Biochemist: The target is a DUF4488 domain-containing protein from Sphingobacteriaceae.

Target sequence: MLKKSFRTLAMLVMASTAFSCKTAEKAHQKKVKSFVGTWNDADNPTNKIVFNADGRFYNINTENGLQIVTHSGTFKILSDSTYTLNITDARPNAMYDLKGRQYANHYALSSGKKTMKINGVVDGRNGVAPLAWSTNLVKVN

Starting minibinder: DEEFDSSDPNINAFILFIDPSSDPEDLVRSLFEGFRAEGKPLIVEVINREDLTDQRIFRVDPETGEITSRPL

The two are predicted to dock like this:
Amino acid sequence: MLKKSFRTLAMLVMASTAFSCKTAEKAHQKKVKSFVGTWNDADNPTNKIVFNADGRFYNINTENGLQIVTHSGTFKILSDSTYTLNITDARPNAMYDLKGRQYANHYALSSGKKTMKINGVVDGRNGVAPLAWSTNLVKVN
Amino acid sequence: DEEFDSSDPNINAFILFIDPSSDPEDLVRSLFEGFRAEGKPLIVEVINREDLTDQRIFRVDPETGEITSRPL
């Protein structure tokens, strides 16, 4: 019998100060700084993602000349290859409404930190199958 | 039309959907900080995702960061 395999709350544990070290905190802050900025979605040219220094993100898709924030919330860098999104606001969507969802996505930064490949899986609604996705981001200044 | 013109290259205009429990001003301010360097007025049409007729328009002054709003 298959069990659901969502990685859930275990990855929200704040780092313990008992094992915290200056080198690990510095490396984490540097990684967050590498994320901060506006990223064009090279594989979906109407789309871009903004990661703000305040820990919020905005996914923006331009449709008929209108910039629509399709979903937004908070992000965290979990490891050298994983970030999480906590999606607090989203446009209504019958098949893939992201409101209130949390995801752990894979990322790979280029050595120059100007491109990033990201991938993940979004859950469907009302019997719609999950959708695996992958894309390449290019940082805009 | 007089509220905003999304085709105007001198403004940065967005549509944002919120849950009624969200604080739209905090979201607008955060979004503005991501685009402050462009030096343009930010216009955000905020729509209640649970009642699409419930809308508010926000305007952020690019120099002061002051936020004003009104219902649509």

Structural biologist: All structures and binding effects here are computed estimates, untested by experiment.

Biochemist: Should I prioritize F17G when choosing which binders to make?

Structural biologist: No, predicted binding falls sharply. F17, on the binder's first strand, rests against target R91 and P92. Glycine gives that up and only grazes target D89, while other binder contacts around this patch rearrange. The ring probably supplies important nonpolar surface.

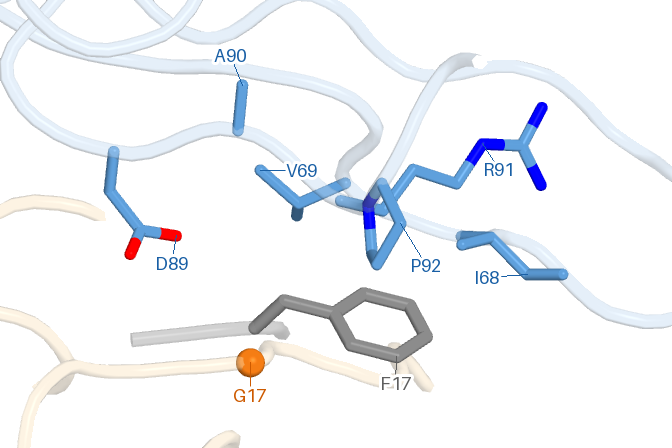
F17G near target R91 and P92, with the old side chain gray, the new one orange and target residues blue. Each close-up shows one of several predicted models, with close polar atoms joined by dashes; a bond that most other predictions lack is treated as absent in the text.

Biochemist: Could D19E give the binder a tighter hold?

Structural biologist: No, the modeled hold is looser. This loop residue keeps its salt bridge to target K99 and adds a backbone hydrogen bond to target D89. However, binder R49 loses its salt bridge to target D97 and approaches the target's positive K99 and R125, so repulsion may contribute.

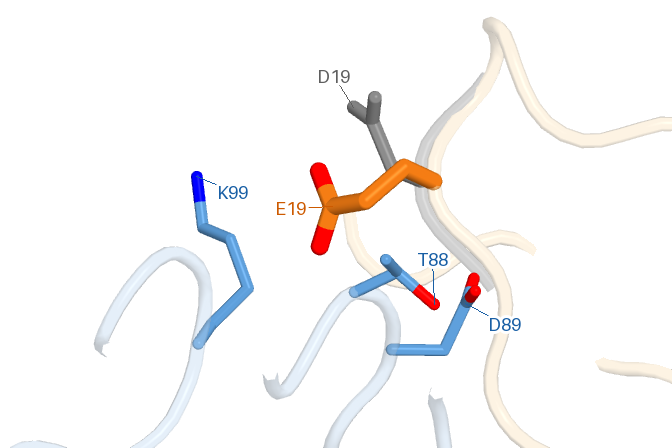
D19E near target D89 and K99.

Biochemist: Would I15M/F17Q/S30L/L31A be a gain or a loss?

Structural biologist: A large predicted loss, with no reliable docking arrangement. The original strand residues touch target L66, I68, R91 and P92. On the binder's first helix, S30 hydrogen-bonds to target N52, D54 and Y58, and L31 leans on Y58. With both regions altered, no single substitution can be blamed.

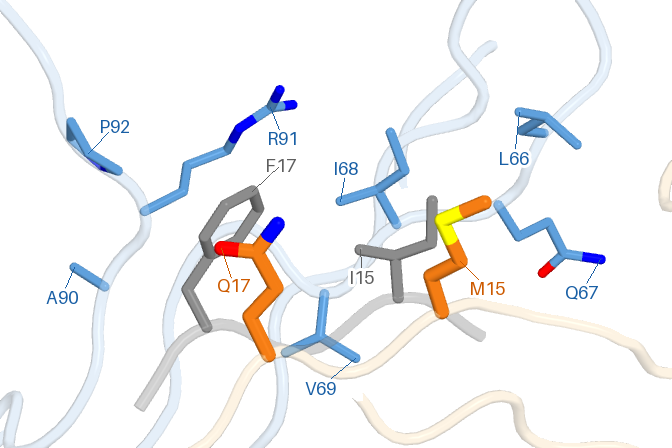
I15M and F17Q near target L66, I68, R91 and P92.

Biochemist: Briefly, F17E and binding?

Structural biologist: It severely impairs predicted binding, leaving the binder's placement uncertain. Glutamate might seem a partner for target R91, but its charge apparently cannot replace a ring lying against R91 and P92.

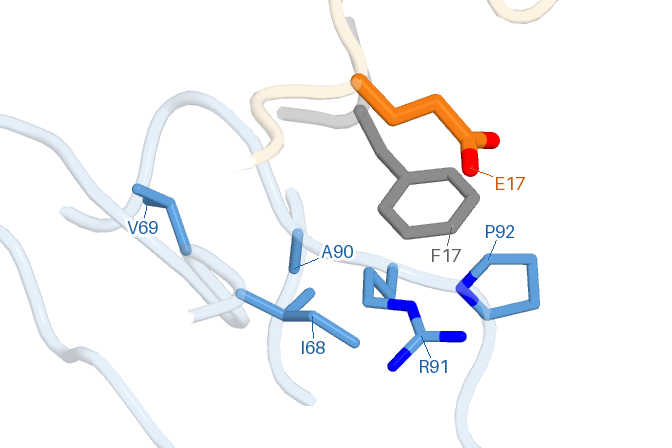
F17E near target R91 and P92.

Biochemist: Does A13R/F14M/L27Q/L31A deserve priority?

Structural biologist: No, predicted binding falls. On the strand, R13 trades a backbone hydrogen bond to target Q67 for contact with L66, and M14 leaves target I60 and Q67 for V69. On the helix, Q27 gains a hydrogen bond to target D89 while binder S22 loses one, and A31 touches target Y58 without the former backbone bond. Their individual effects cannot be separated.

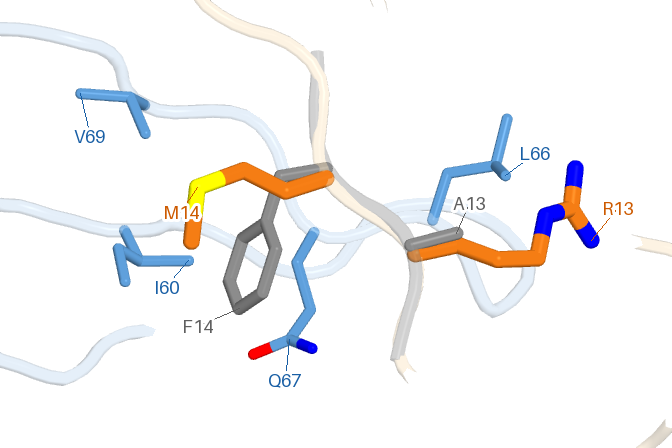
F14M and A13R near target I60, L66, Q67 and V69.

Biochemist: Could F17S tighten the hold?

Structural biologist: No, the expected hold is far looser, and no dependable complex emerges. Like glycine and glutamate, serine lacks a broad nonpolar face, which target R91 and P92 seem to need.

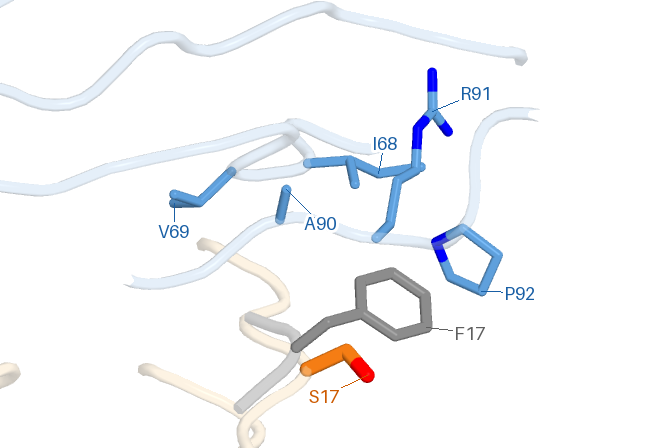
F17S near target R91 and P92.

Biochemist: Is I15E a gain or a loss?

Structural biologist: A large predicted gain, making this variant the running best. Position 15 pairs backbone to backbone with target Q67 and V69, as neighboring strands do in a sheet. Glutamate preserves that pairing and the contact with target L66, but lets go of I68. No new bond appears, so the contacts don't explain the gain.

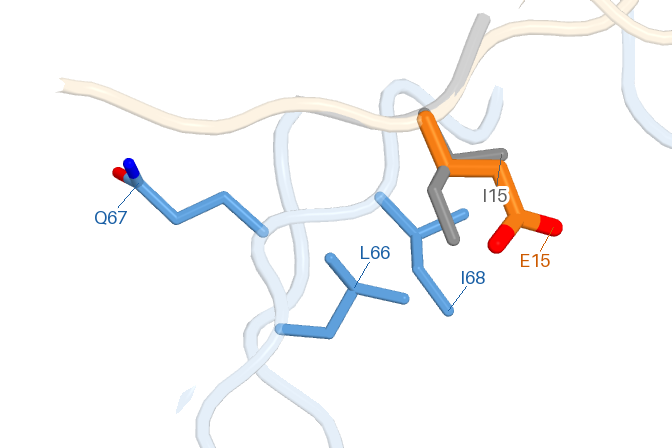
I15E near target L66, Q67 and I68.

Biochemist: What does E15F do to binding?

Structural biologist: It greatly impairs predicted binding. Phenylalanine keeps the strand pairing and reaches target I68 as well as L66. Yet binder N12 loses its hydrogen bond to target Q67, and binder R49 its salt bridge to target D97. The bulky ring may shift how the binder sits.

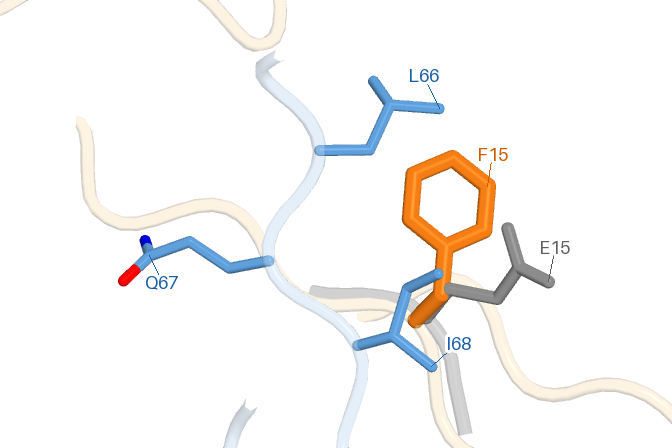
E15F near target L66, Q67 and I68.

Biochemist: Should I put R49Y high on my list?

Structural biologist: No particular reason; predicted binding is about the same, so arginine stays. From a binder loop, R49 touches target P92 and K99, hydrogen-bonds to the A90 backbone and forms a salt bridge with D97. Tyrosine instead lies across A90, R91, P92 and K99, perhaps making up for the lost polar bonds.

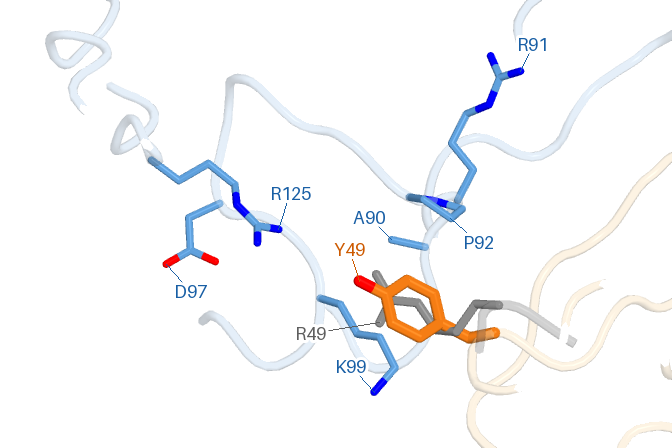
R49Y near target A90, R91, P92, D97 and K99.

Biochemist: Might E15Y give a firmer grip?

Structural biologist: No, a much weaker one in the model. Like phenylalanine, tyrosine adds contact with target I68 while binder N12 and R49 lose the same bonds. That repetition suggests aromatic rings fit poorly here.

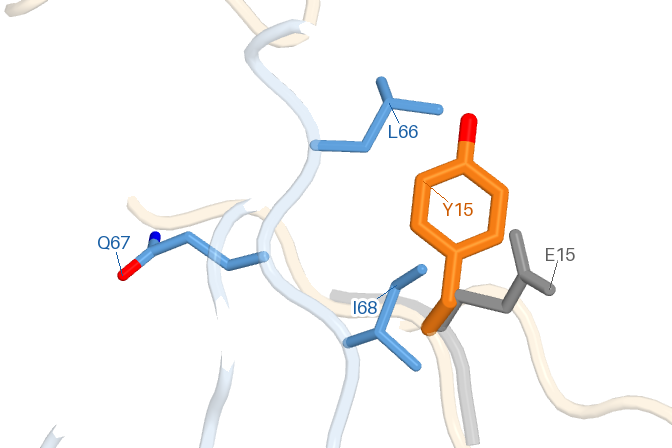
E15Y near target L66, Q67 and I68.

Biochemist: Would A13P/L31F/G34P/R49F help or hurt?

Structural biologist: It hurts predicted binding badly, despite added contacts. P13 still bonds to target Q67, F31 extends from target Y58 to I60 and V69, and P34 meets target V50. F49 touches target A90, P92 and K99 without arginine's polar bonds. Prolines could strain the strand and helix, but this variant doesn't isolate a cause.

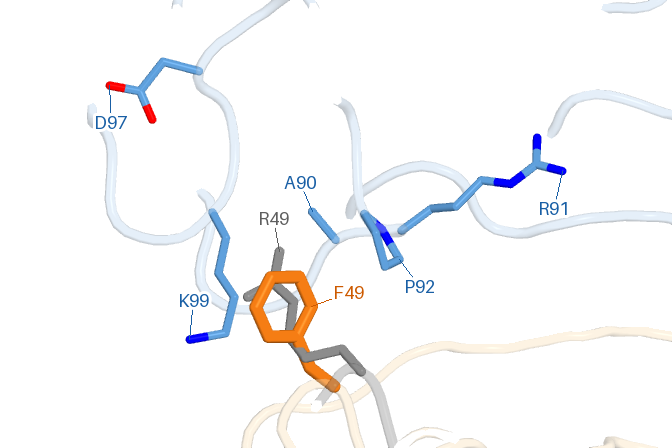
R49F near target A90, P92, D97 and K99.

Biochemist: In short, F14E and binding?

Structural biologist: Predicted binding drops steeply, and the binder finds no convincing position. F14, on the pairing strand, nestles against target I60 and Q67. Putting a charge beside the nonpolar I60 is probably costly.

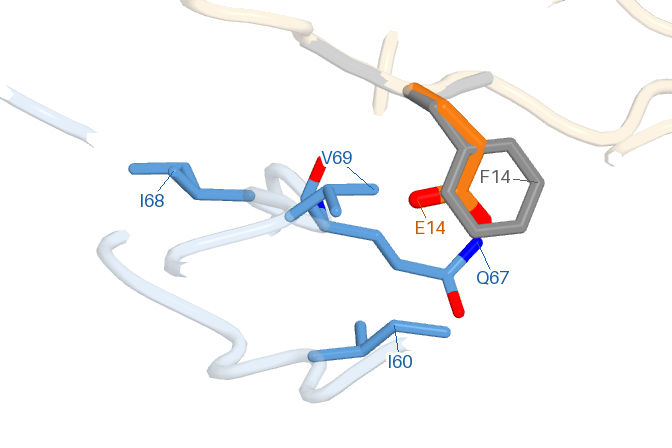
F14E laid onto the earlier design's pose, near target I60 and Q67.

Biochemist: Is G34A worth prioritizing?

Structural biologist: Yes, predicted binding rises, and it joins E15 in the running best. This helix glycine only skims target N52, and alanine lightly brushes V50 too. Elsewhere, binder S6 meets target L66, and binder D19 gains a backbone hydrogen bond to target D89. Alanine may help by steadying the helix.

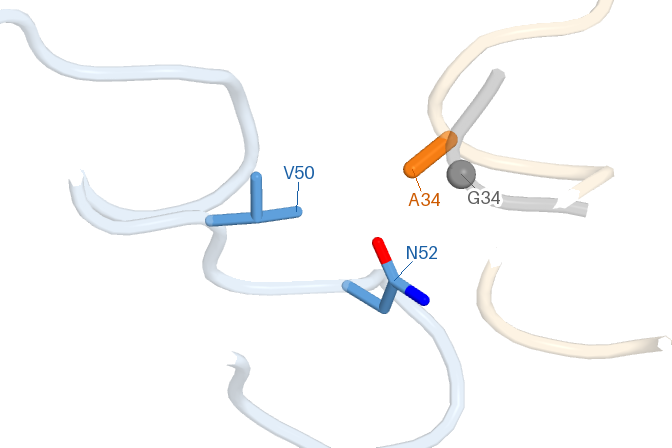
G34A near target V50 and N52.

Biochemist: Could I11A/E15L/L16M/R49E strengthen the hold?

Structural biologist: Yes, the predicted hold is tighter, and all four carry forward. Loop position 11 has no consistent target contact either way. L15 keeps the strand pairing while exchanging target L66 for I68, and M16 reaches target Y58 in addition to V69. E49 gives up arginine's bonds and sits near the like-charged target D89, but it and binder E50 form salt bridges with target K99. Charge matching may help, though credit belongs to the set.

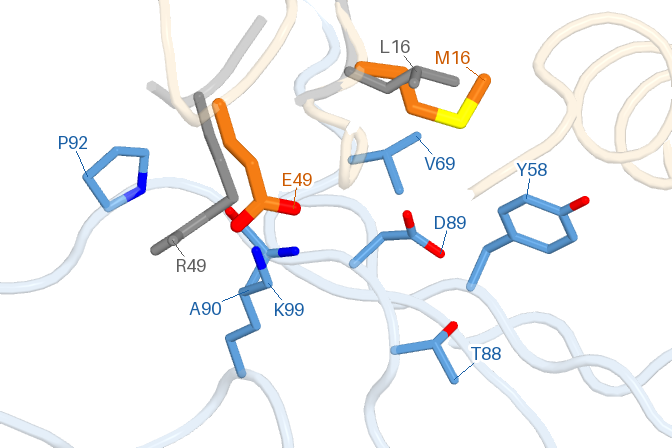
R49E and L16M near target Y58, V69, D89 and K99.

Biochemist: Would S30W be a gain or a loss?

Structural biologist: A large predicted loss. Serine's side chain hydrogen-bonds to target N52 and D54 and sits against Y58. Tryptophan keeps the backbone bond to N52, but otherwise just leans on D54 and R56. Binder L27 and A34 also lose their packing against target R56 and V50, respectively. This polar spot seems to suit a small hydrogen-bonding residue.

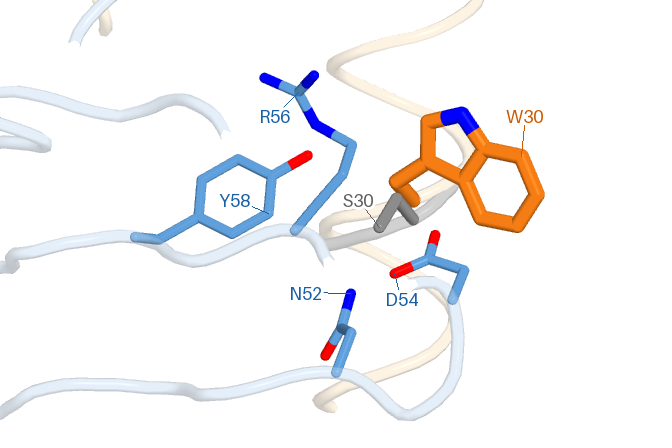
S30W near target N52, D54, R56 and Y58.

Biochemist: And the effect of L31K on binding?

Structural biologist: It strongly impairs predicted binding, with no trustworthy bound arrangement. Leucine lies against target Y58, and lysine would probably bury a charge on that aromatic surface.

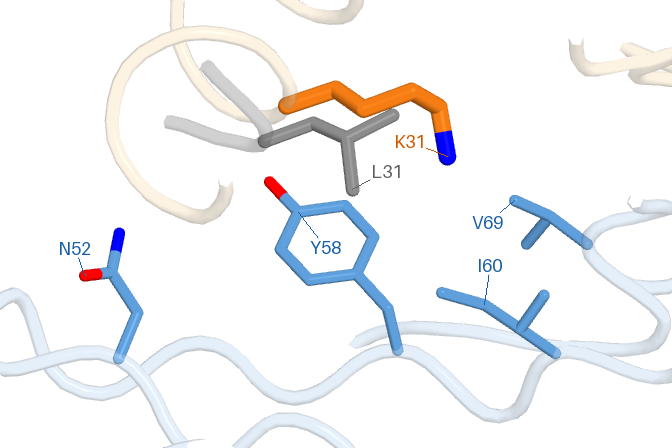
L31K near target Y58, I60 and V69.

Biochemist: Which design comes out best overall?

Structural biologist: The one carrying I11A/I15L/L16M/G34A/R49E relative to the start. It has a confidently modeled interface and far better predicted binding.

Final sequence: DEEFDSSDPNANAFLMFIDPSSDPEDLVRSLFEAFRAEGKPLIVEVINEEDLTDQRIFRVDPETGEITSRPL

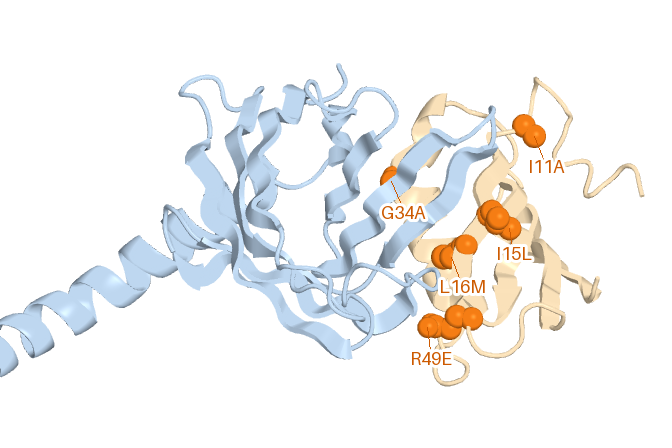
The final complex, with the target pale blue, the binder pale orange and side chains that differ from the start as orange spheres.

Biochemist: What does this target want from a binder?

Structural biologist: The predictions favor a strand whose backbone pairs with target Q67 and V69, with phenylalanine at binder position 14 against target I60 and at 17 against target R91 and P92. Binder position 15 accepts glutamate, or leucine alongside other substitutions including M16.

On the binder's helix, they favor small, polar S30 beside target N52 and D54, nonpolar L31 against target Y58, and A34 with F35 near target V50. In the binder's loops, acidic D19, E49 and E50 complement target K99, although position 49 tolerates other chemistry.

They disfavor stripping the ring from binder position 17, a charge at 14 or 31, aromatics at 15, tryptophan at 30 and lengthening D19 to glutamate. Extra contacts alone do not guarantee better predicted binding.